# Fitting a minibinder to a hydrophobic surface edged with charges

A hydrophobic patch surrounded by charged residues poses two problems. A binder has to cover the nonpolar surface with side chains of the right shape, and it has to offer partners to any charges it shields from water. Our target, a bacterial CENP-V/GFA domain-containing protein, presents just such a mixture.

Target sequence: MSRVSNMVAEFVATFPTTLRPGVLYVSGAYSTAAHLCCCGCGHEVITPLSRAQWVLTFDGTVSLRPSIGNWTLPCRSHYFIDSGSIRWARRYSEPEIEANREHDRQLLADARIDTPGGRHPLIQYCRSVWRRLRRL

Starting minibinder, 74 residues in three helices: DLEREFRLFLQAAKLALRIFFRTGPLEDMSEEEFQSLFEELYEAYVEEVGEDSEEFREEFIAQMTSLARQYRRQ

Structure prediction before any mutation:
């Protein structure tokens, strides 16, 4: 598939089974956005929306901050979604990928230490989403 | 409606796994470690709703384990 150069927002209750290229699906219920990697590889990219993770802005065009870094995907793509346009950044190298994996391990280890009962951050996220879904 | 609560929880858990699977610690987990994590996740559900259905527990663990296996092979 070809690289995506433009992105439009589609606000949805739930994510469709099949995502279309060039669309950023935004769910308020999940507090999450999803899209197909803009490099054209076909992998899904999921971005939790919060002040601490990705912040979405919309003024008729869609932006996400910070960048989308797909260092865990085979394509290693890195880009910004900025006012409906894709702005490309440098691909991740193998040393950078390993450094990012080690950093993520450390952050998760630190989060488990600070989390009551030693619960994984996955559990905290799941409860947060579920509580939103229950209220709908 | 307990079935509705369970189905919503399962949906949320699947999304959580999609997001967190590619973090380093989860990619490195054994199948036994995943099962333990999923049981801990289900216990959080039980704590909140106050009900523990053996049928729902078995379904939750089976579906989450299957999804984790799917992601590992991608």
């Amino acid at each position: 598939m070809s690289r995506v150069s433009n992105m439009v927002a589609e606000f949805v209750a739930t994510f469709p089974t099949t995502l279309r290229p060039g669309v950023l699906y935004v769910s308020g219920a999940y507090s999450t956005a999803a899209h197909l990697c803009c490099c054209g590889c076909g992998h899904e990219v999921i971005t939790p929306l919060s002040r601490a993770q990705w912040v979405l802005t919309f003024d008729g065009t869609v932006s996400l901050r910070p960048s989308i870094g797909n260092w865990t995907l085979p394509c290693r793509s890195h880009y910004f979604i900025d006012s409906g346009s894709i702005r490309w950044a440098r691909r991740y190298s193998e040393p950078e990928i390993e450094a990012n994996r080690e950093h993520d391990r450390q952050l998760l280890a630190d989060a488990r230490i600070d989390t009551p009962g030693g619960r994984h951050p996955l559990i905290q996220y799941c409860r947060s989403v579920w509580r939103r879904l229950r209220r709908l | 409606d307990l079935e509705r609560e369970f189905r919503l929880f399962l949906q949320a858990a699947k999304l959580a796994l999609r997001i967190f699977f590619r973090t380093g610690p989860l990619e490195d987990m054994s199948e036994e470690e995943f099962q333990s994590l999923f049981e801990e996740l289900y216990e959080a559900y039980v704590e909140e709703v106050g009900e523990d259905s053996e049928e729902f527990r078995e379904e939750f663990i089976a579906q989450m384990t299957s999804l984790a296996r799917q992601y590992r092979r991608q």

Every structure here is predicted, and every effect comes from comparing modelled interfaces, not from measurement.

At the start, binder helix 1 lies along the target helix carrying L122, Y125, C126 and W130, and reaches target strand residues E44 and I46. Binder helix 2 meets target I123 and several arginines. Each variant is built on, and compared with, the best design so far, called the baseline.

## Helix 1 and the surface around target W130

Scoring L8E/F9W/T23A/P25E suggests better predicted binding. Binder position 8 moves from target L133 to Y30, where it makes a backbone hydrogen bond. The larger ring of W9 keeps target C126 and W130 and adds R127. Where T23 had no lasting contact, A23 rests against target D104 and forms a backbone hydrogen bond to R105. In the binder's loop, E25 only grazes target R105 and L108, the residue on which proline had rested. The whole binder shifts too, so no single change gets the credit. All four carry forward.

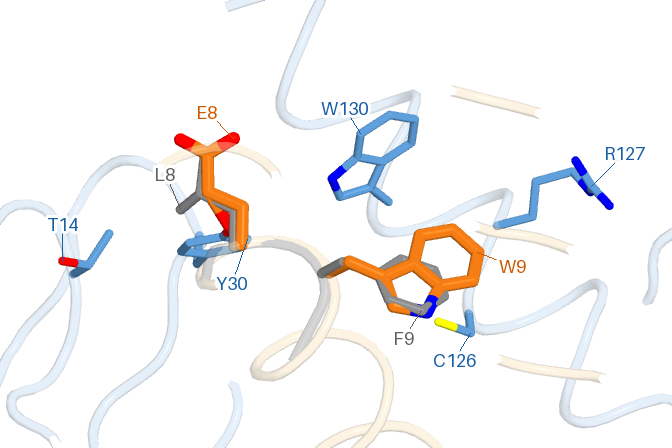
F9W and L8E near target Y30, C126, R127 and W130, with the old binder laid onto the new pose, old side chains gray, new ones orange and target residues blue. Here and below, any dashes link polar atoms that lie close in one sampled model; a bond that most other predictions lack is treated as absent in the text.

When you put A12W/L15I/E40Y into the binder, predicted affinity rises. Little A12 hardly reached the target helix, whereas W12 presses against target Y30 and V129, plausibly filling spare room. Binder I15 keeps target I46 and trades P48 for F15, while Y40 touches target I123 less than glutamate did. This variant becomes the baseline.

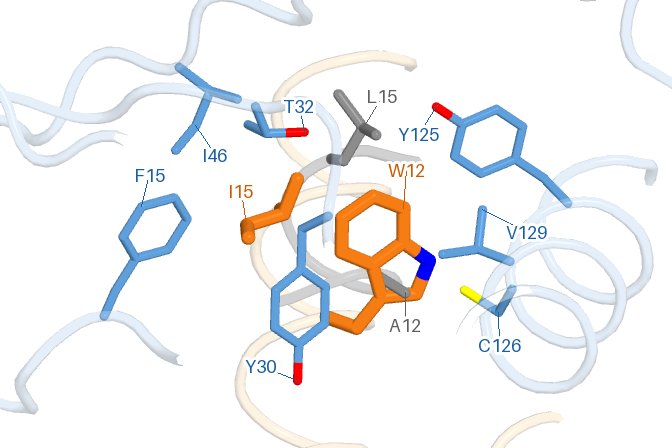
A12W and L15I among target F15, Y30, I46 and V129.

## Along helix 1 toward the loop

Our calculations predict that F20S/Y71A strongly disfavors complex formation. Binder F20 sat among target L108, P121, L122 and Y125, and Y71, on binder helix 3, leaned on target T72 and L73. The variant cannot be placed reliably, so its contacts are unknown. Serine is probably too small and polar for that hydrophobic pocket, though losing the tyrosine may also matter.

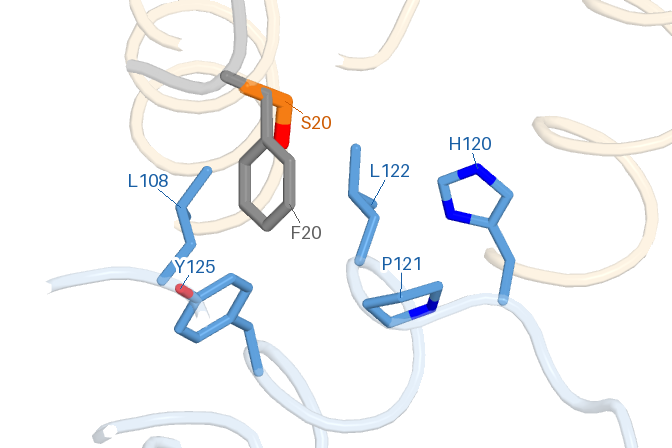
F20S beside target L108, P121, L122 and Y125.

The W9Y/I19M/R22W/G24E variant's affinity is estimated to be far below the baseline's, again with no trustworthy binding geometry. In the baseline, W9 covers target C126 and W130, I19 meets target L108 and Y125, and G24 skims target R101. Binder R22 does more: it lies against target W54, W71 and T72, makes backbone-involving hydrogen bonds with G69, W71 and R101, and forms a salt bridge with D104. Tryptophan cannot supply that charge, which makes R22W a likely suspect among the four.

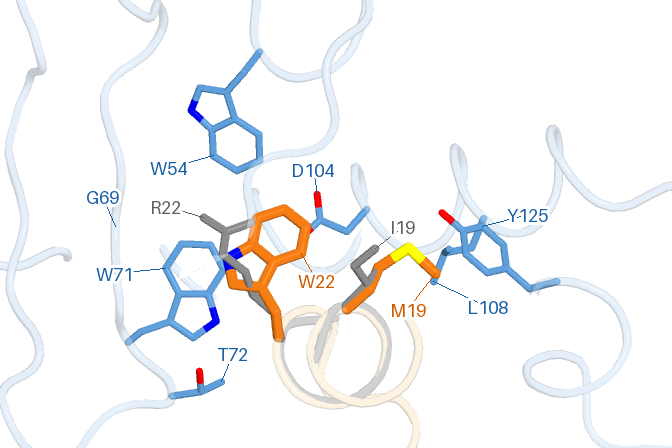
R22W and I19M, laid onto the earlier pose, near target W54, W71, D104, L108 and Y125.

Given E8L/W12A, which restores two starting residues, the variant is expected to fall short of the baseline. Binder L8 touches target Y30 and R134 but cannot keep glutamate's salt bridge to R134. A12 contacts target V129 and W130 but no longer reaches Y30. Elsewhere, binder R18 loses its salt bridge to target E44. Lost charge pairing and lost bulk could both contribute.

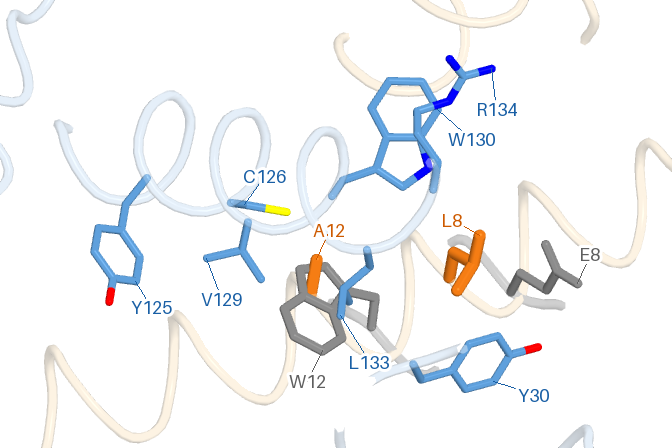
W12A and E8L near target Y30, V129, W130 and R134.

## Around target D104 and R127

The R22A/E47K/Y71F variant is predicted to lose a great deal of affinity, and it has no dependable pose. Alanine removes the binder arginine that paired with target D104. E47K puts a positive charge where the binder had a salt bridge to target R127, and Y71F takes the hydroxyl off the ring beside target T72 and L73. The two charge changes look the most disruptive.

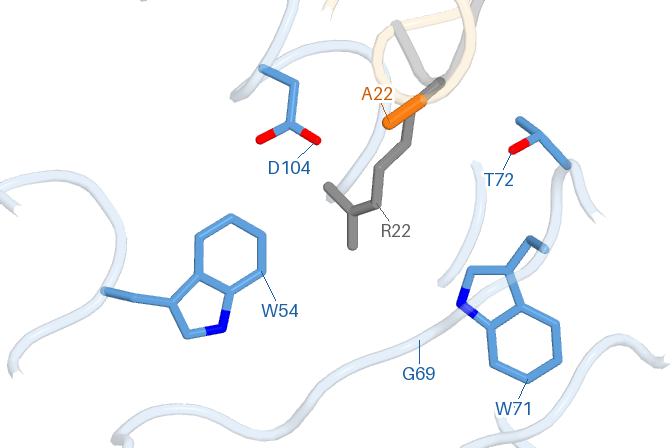
R22A beside target W54, G69, W71, T72 and D104.

Scoring E5D/A23I/E48K suggests much poorer predicted binding, with no reliable placement. Binder E5 lay against target W130, A23 sat close to target D104 and R105, and E48 paired with target R127 and R131. Lysine would probably repel those arginines, and branched isoleucine may not fit where alanine did. The baseline stands.

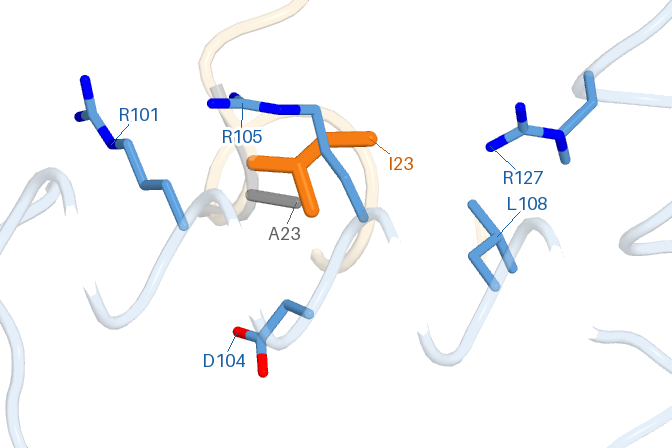
A23I near target R101, D104, R105 and L108.

## Around target F15 and Y30, and out to the edges

When you put W12L/Y40L into the binder, modelled affinity rises. Binder L12 gives up target Y30 and settles against C126, V129 and W130, while binder E8, Q11 and I15 all pick up contacts with that tyrosine. L40, like Y40, only brushes target I123. Leucine may be a useful middle size at position 12, filling more space than alanine while leaving its neighbors more room than tryptophan. Both changes join the baseline.

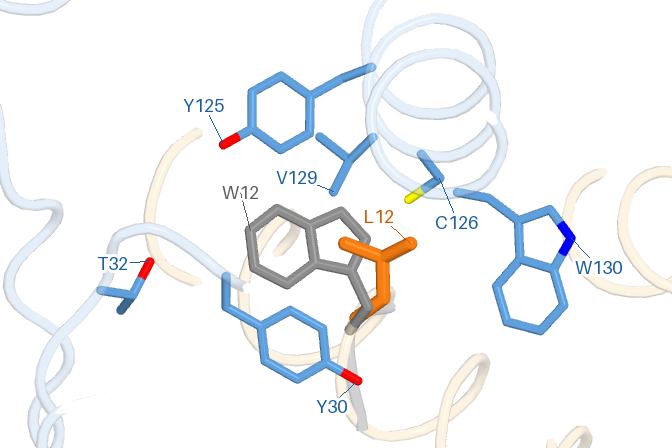
W12L among target Y30, C126, V129 and W130.

Our calculations predict that R4E/S53D is about neutral toward complex formation. Neither binder position holds a lasting target contact before or after, which probably explains why the extra negative charge matters little. Binder V49 slips off target W130, and the changes are not kept.

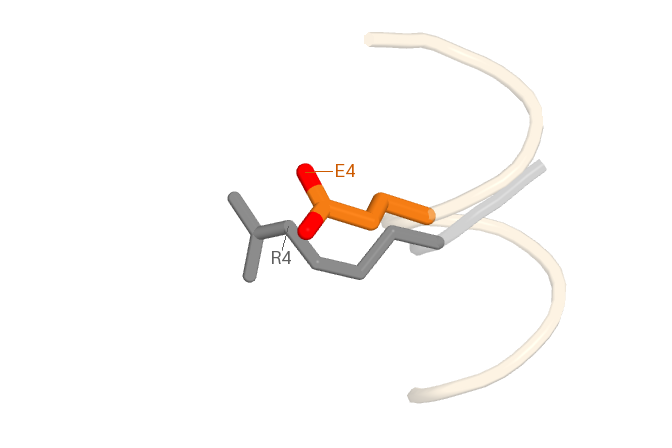
R4E, with no target residue close enough to draw.

The Q11L/E25P variant's affinity is estimated to be lower than the baseline's. Binder L11 still lies against target F15 and Y30, but cannot make glutamine's hydrogen bond to the F15 backbone. P25 loses the contact that glutamate had with target R105. Either loss could account for the drop.

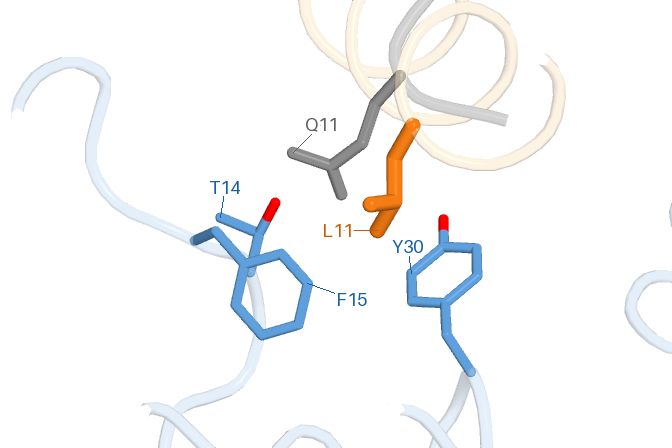
Q11L beside target T14, F15 and Y30.

Given E8L/E25R, the variant is expected to bind less well than the baseline. Binder L8 retains contacts with target T14, Y30 and W130 but forfeits the R134 salt bridge. R25 still touches target R105, now setting like charges side by side, and binder R22 loses its backbone hydrogen bond to target R101. Both changes plausibly worsen the charge match.

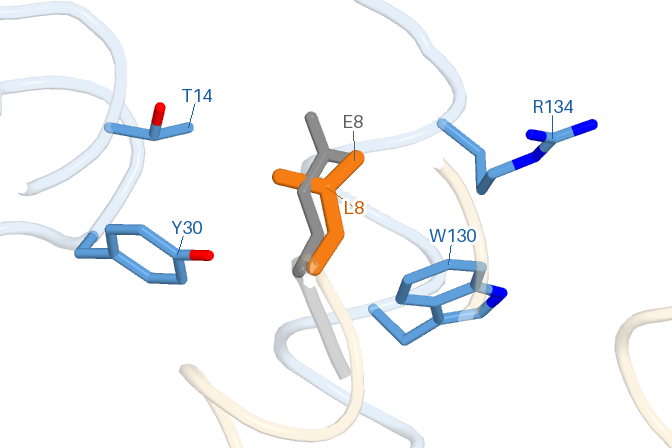
E8L near target T14, Y30, W130 and R134.

The E5P/Q11L variant is predicted to gain affinity, and it becomes the baseline. Binder E5 only skimmed target W130 and R134, and P5 just skims W130. L11 again gives up the hydrogen bond while staying against target F15 and Y30, so the contacts do not readily explain the gain. Since Q11L appears in both a loss and a gain, its partner seems decisive: proline may suit the beginning of helix 1 better than it suits position 25.

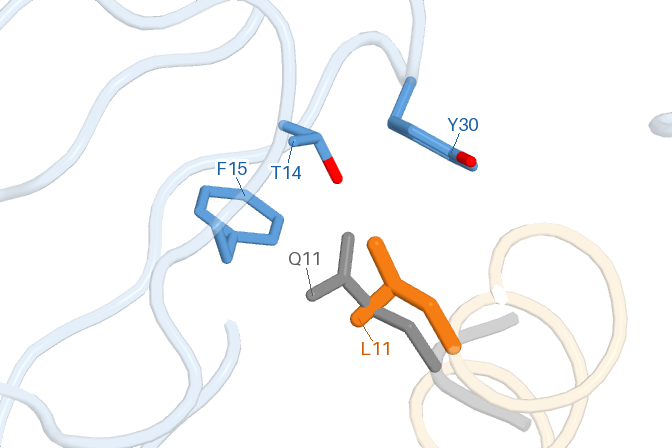
Q11L with target T14, F15 and Y30.

## From target L108 to the E44 strand

Scoring P5D/W9F/A23I/L41A suggests far weaker predicted binding. Binder D5 gains a salt bridge to target R134, but F9 loses target R127. I23 moves from target D104 and R105 to L108, giving up the backbone hydrogen bond. Binder L41 covered target L122, I123 and C126, whereas alanine scarcely reaches I123. A23I has now featured in two large losses, though never alone, and the thinner packing at position 41 could matter as much.

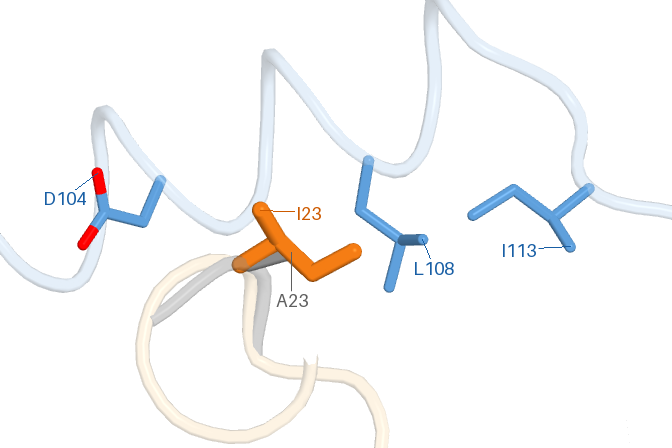
A23I near target D104, L108 and I113, with the old binder laid onto the new pose.

When you put L17V/R18Q/E39R into the binder, computed affinity falls sharply. Binder V17 meets target L122 more fully than leucine did, and position 39 stays off the target. Q18 keeps target I46 and hydrogen-bonds to its backbone, but loses arginine's salt bridge to E44. Binder K14 picks up that acid, while I15 loses target F15 and Y30 and I19 loses target P48. The new polar contacts apparently do not compensate.

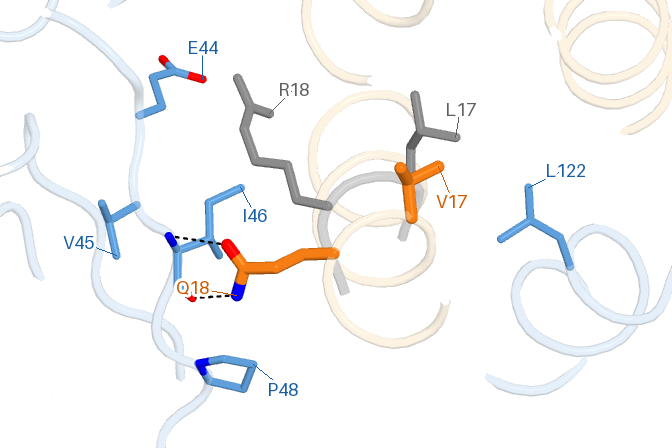
R18Q and L17V near target E44, I46, P48 and L122.

Our calculations predict that I19Q/M29D/Y45F strongly disfavors the complex. Binder I19 nestled among target P48, L108 and Y125, but glutamine makes only glancing contacts there. D29 loses a faint touch on target H120, F45 gains one on target W130, and binder I15 again leaves target F15 and Y30. A polar amide in a hydrophobic site is the likeliest cause.

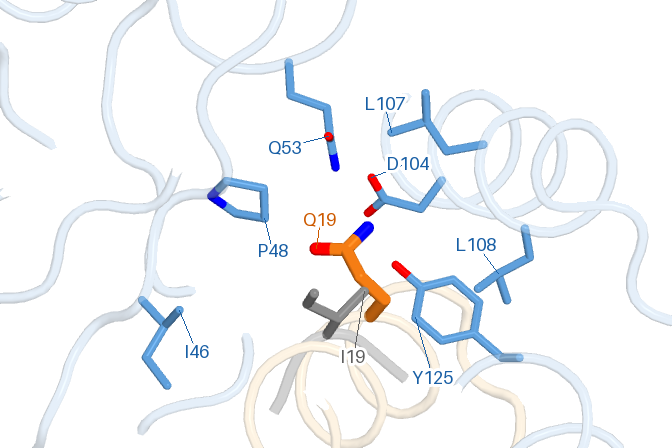
I19Q among target P48, Q53, D104, L107, L108 and Y125.

The R18Q/E39R variant's affinity is estimated to be far lower than the baseline's, so the earlier drop does not require L17V. Binder Q18 again trades the salt bridge with target E44 for a hydrogen bond to the I46 backbone, and binder I15 and I19 lose the same contacts. With position 39 still off the target, R18Q is the probable cause, although a longer-range charge effect from E39R remains possible.

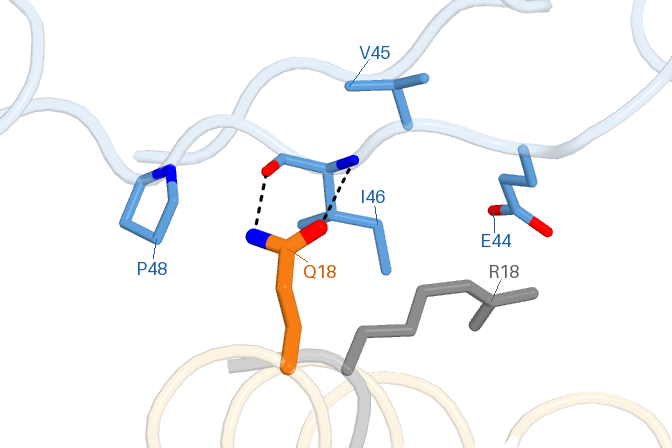
R18Q beside target E44, V45, I46 and P48.

## The whole interface

The best design overall carries E5P/L8E/F9W/Q11L/A12L/L15I/T23A/P25E/E40L. It is predicted to bind far better than the starting design, and its interface is modelled with confidence.

Final sequence: DLERPFREWLLLAKIALRIFFRAGELEDMSEEEFQSLFELLYEAYVEEVGEDSEEFREEFIAQMTSLARQYRRQ

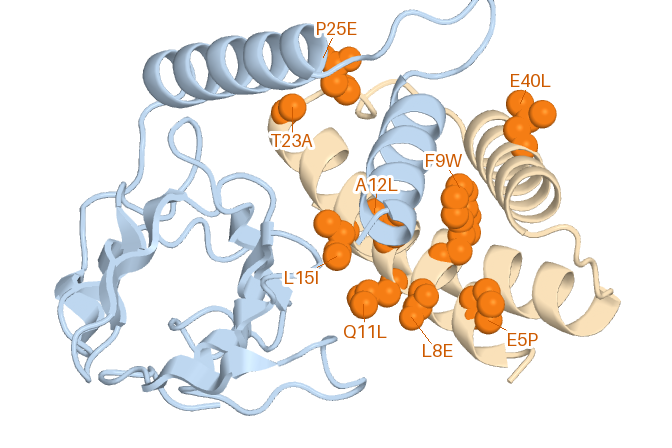
The final complex, with the target pale blue, the binder pale orange and side chains that differ from the start as orange spheres.

Because changes always came in groups, preferences at single positions are inferences. The predictions favor a continuous hydrophobic face on the binder: a large aromatic at 9 and a medium-sized leucine at 12 against target C126 and W130, isoleucine at 15 by target F15 and Y30, and binder I19, F20 and L41 covering the surface around target L122 and Y125.

Around that face, they favor complementary charges. Binder R18 and R22 pair with target E44 and D104, while binder glutamates at 8, 25, 47 and 48 lie near target arginines. A small residue seems to suit binder position 23, whose backbone bonds to target R105, and binder positions 4 and 53 tolerate acidic replacements. The predictions argue against small or polar replacements at binder positions 19, 20 and 41, bulk at 23, removing R18 or R22, and pointing positive charges at the target's arginines.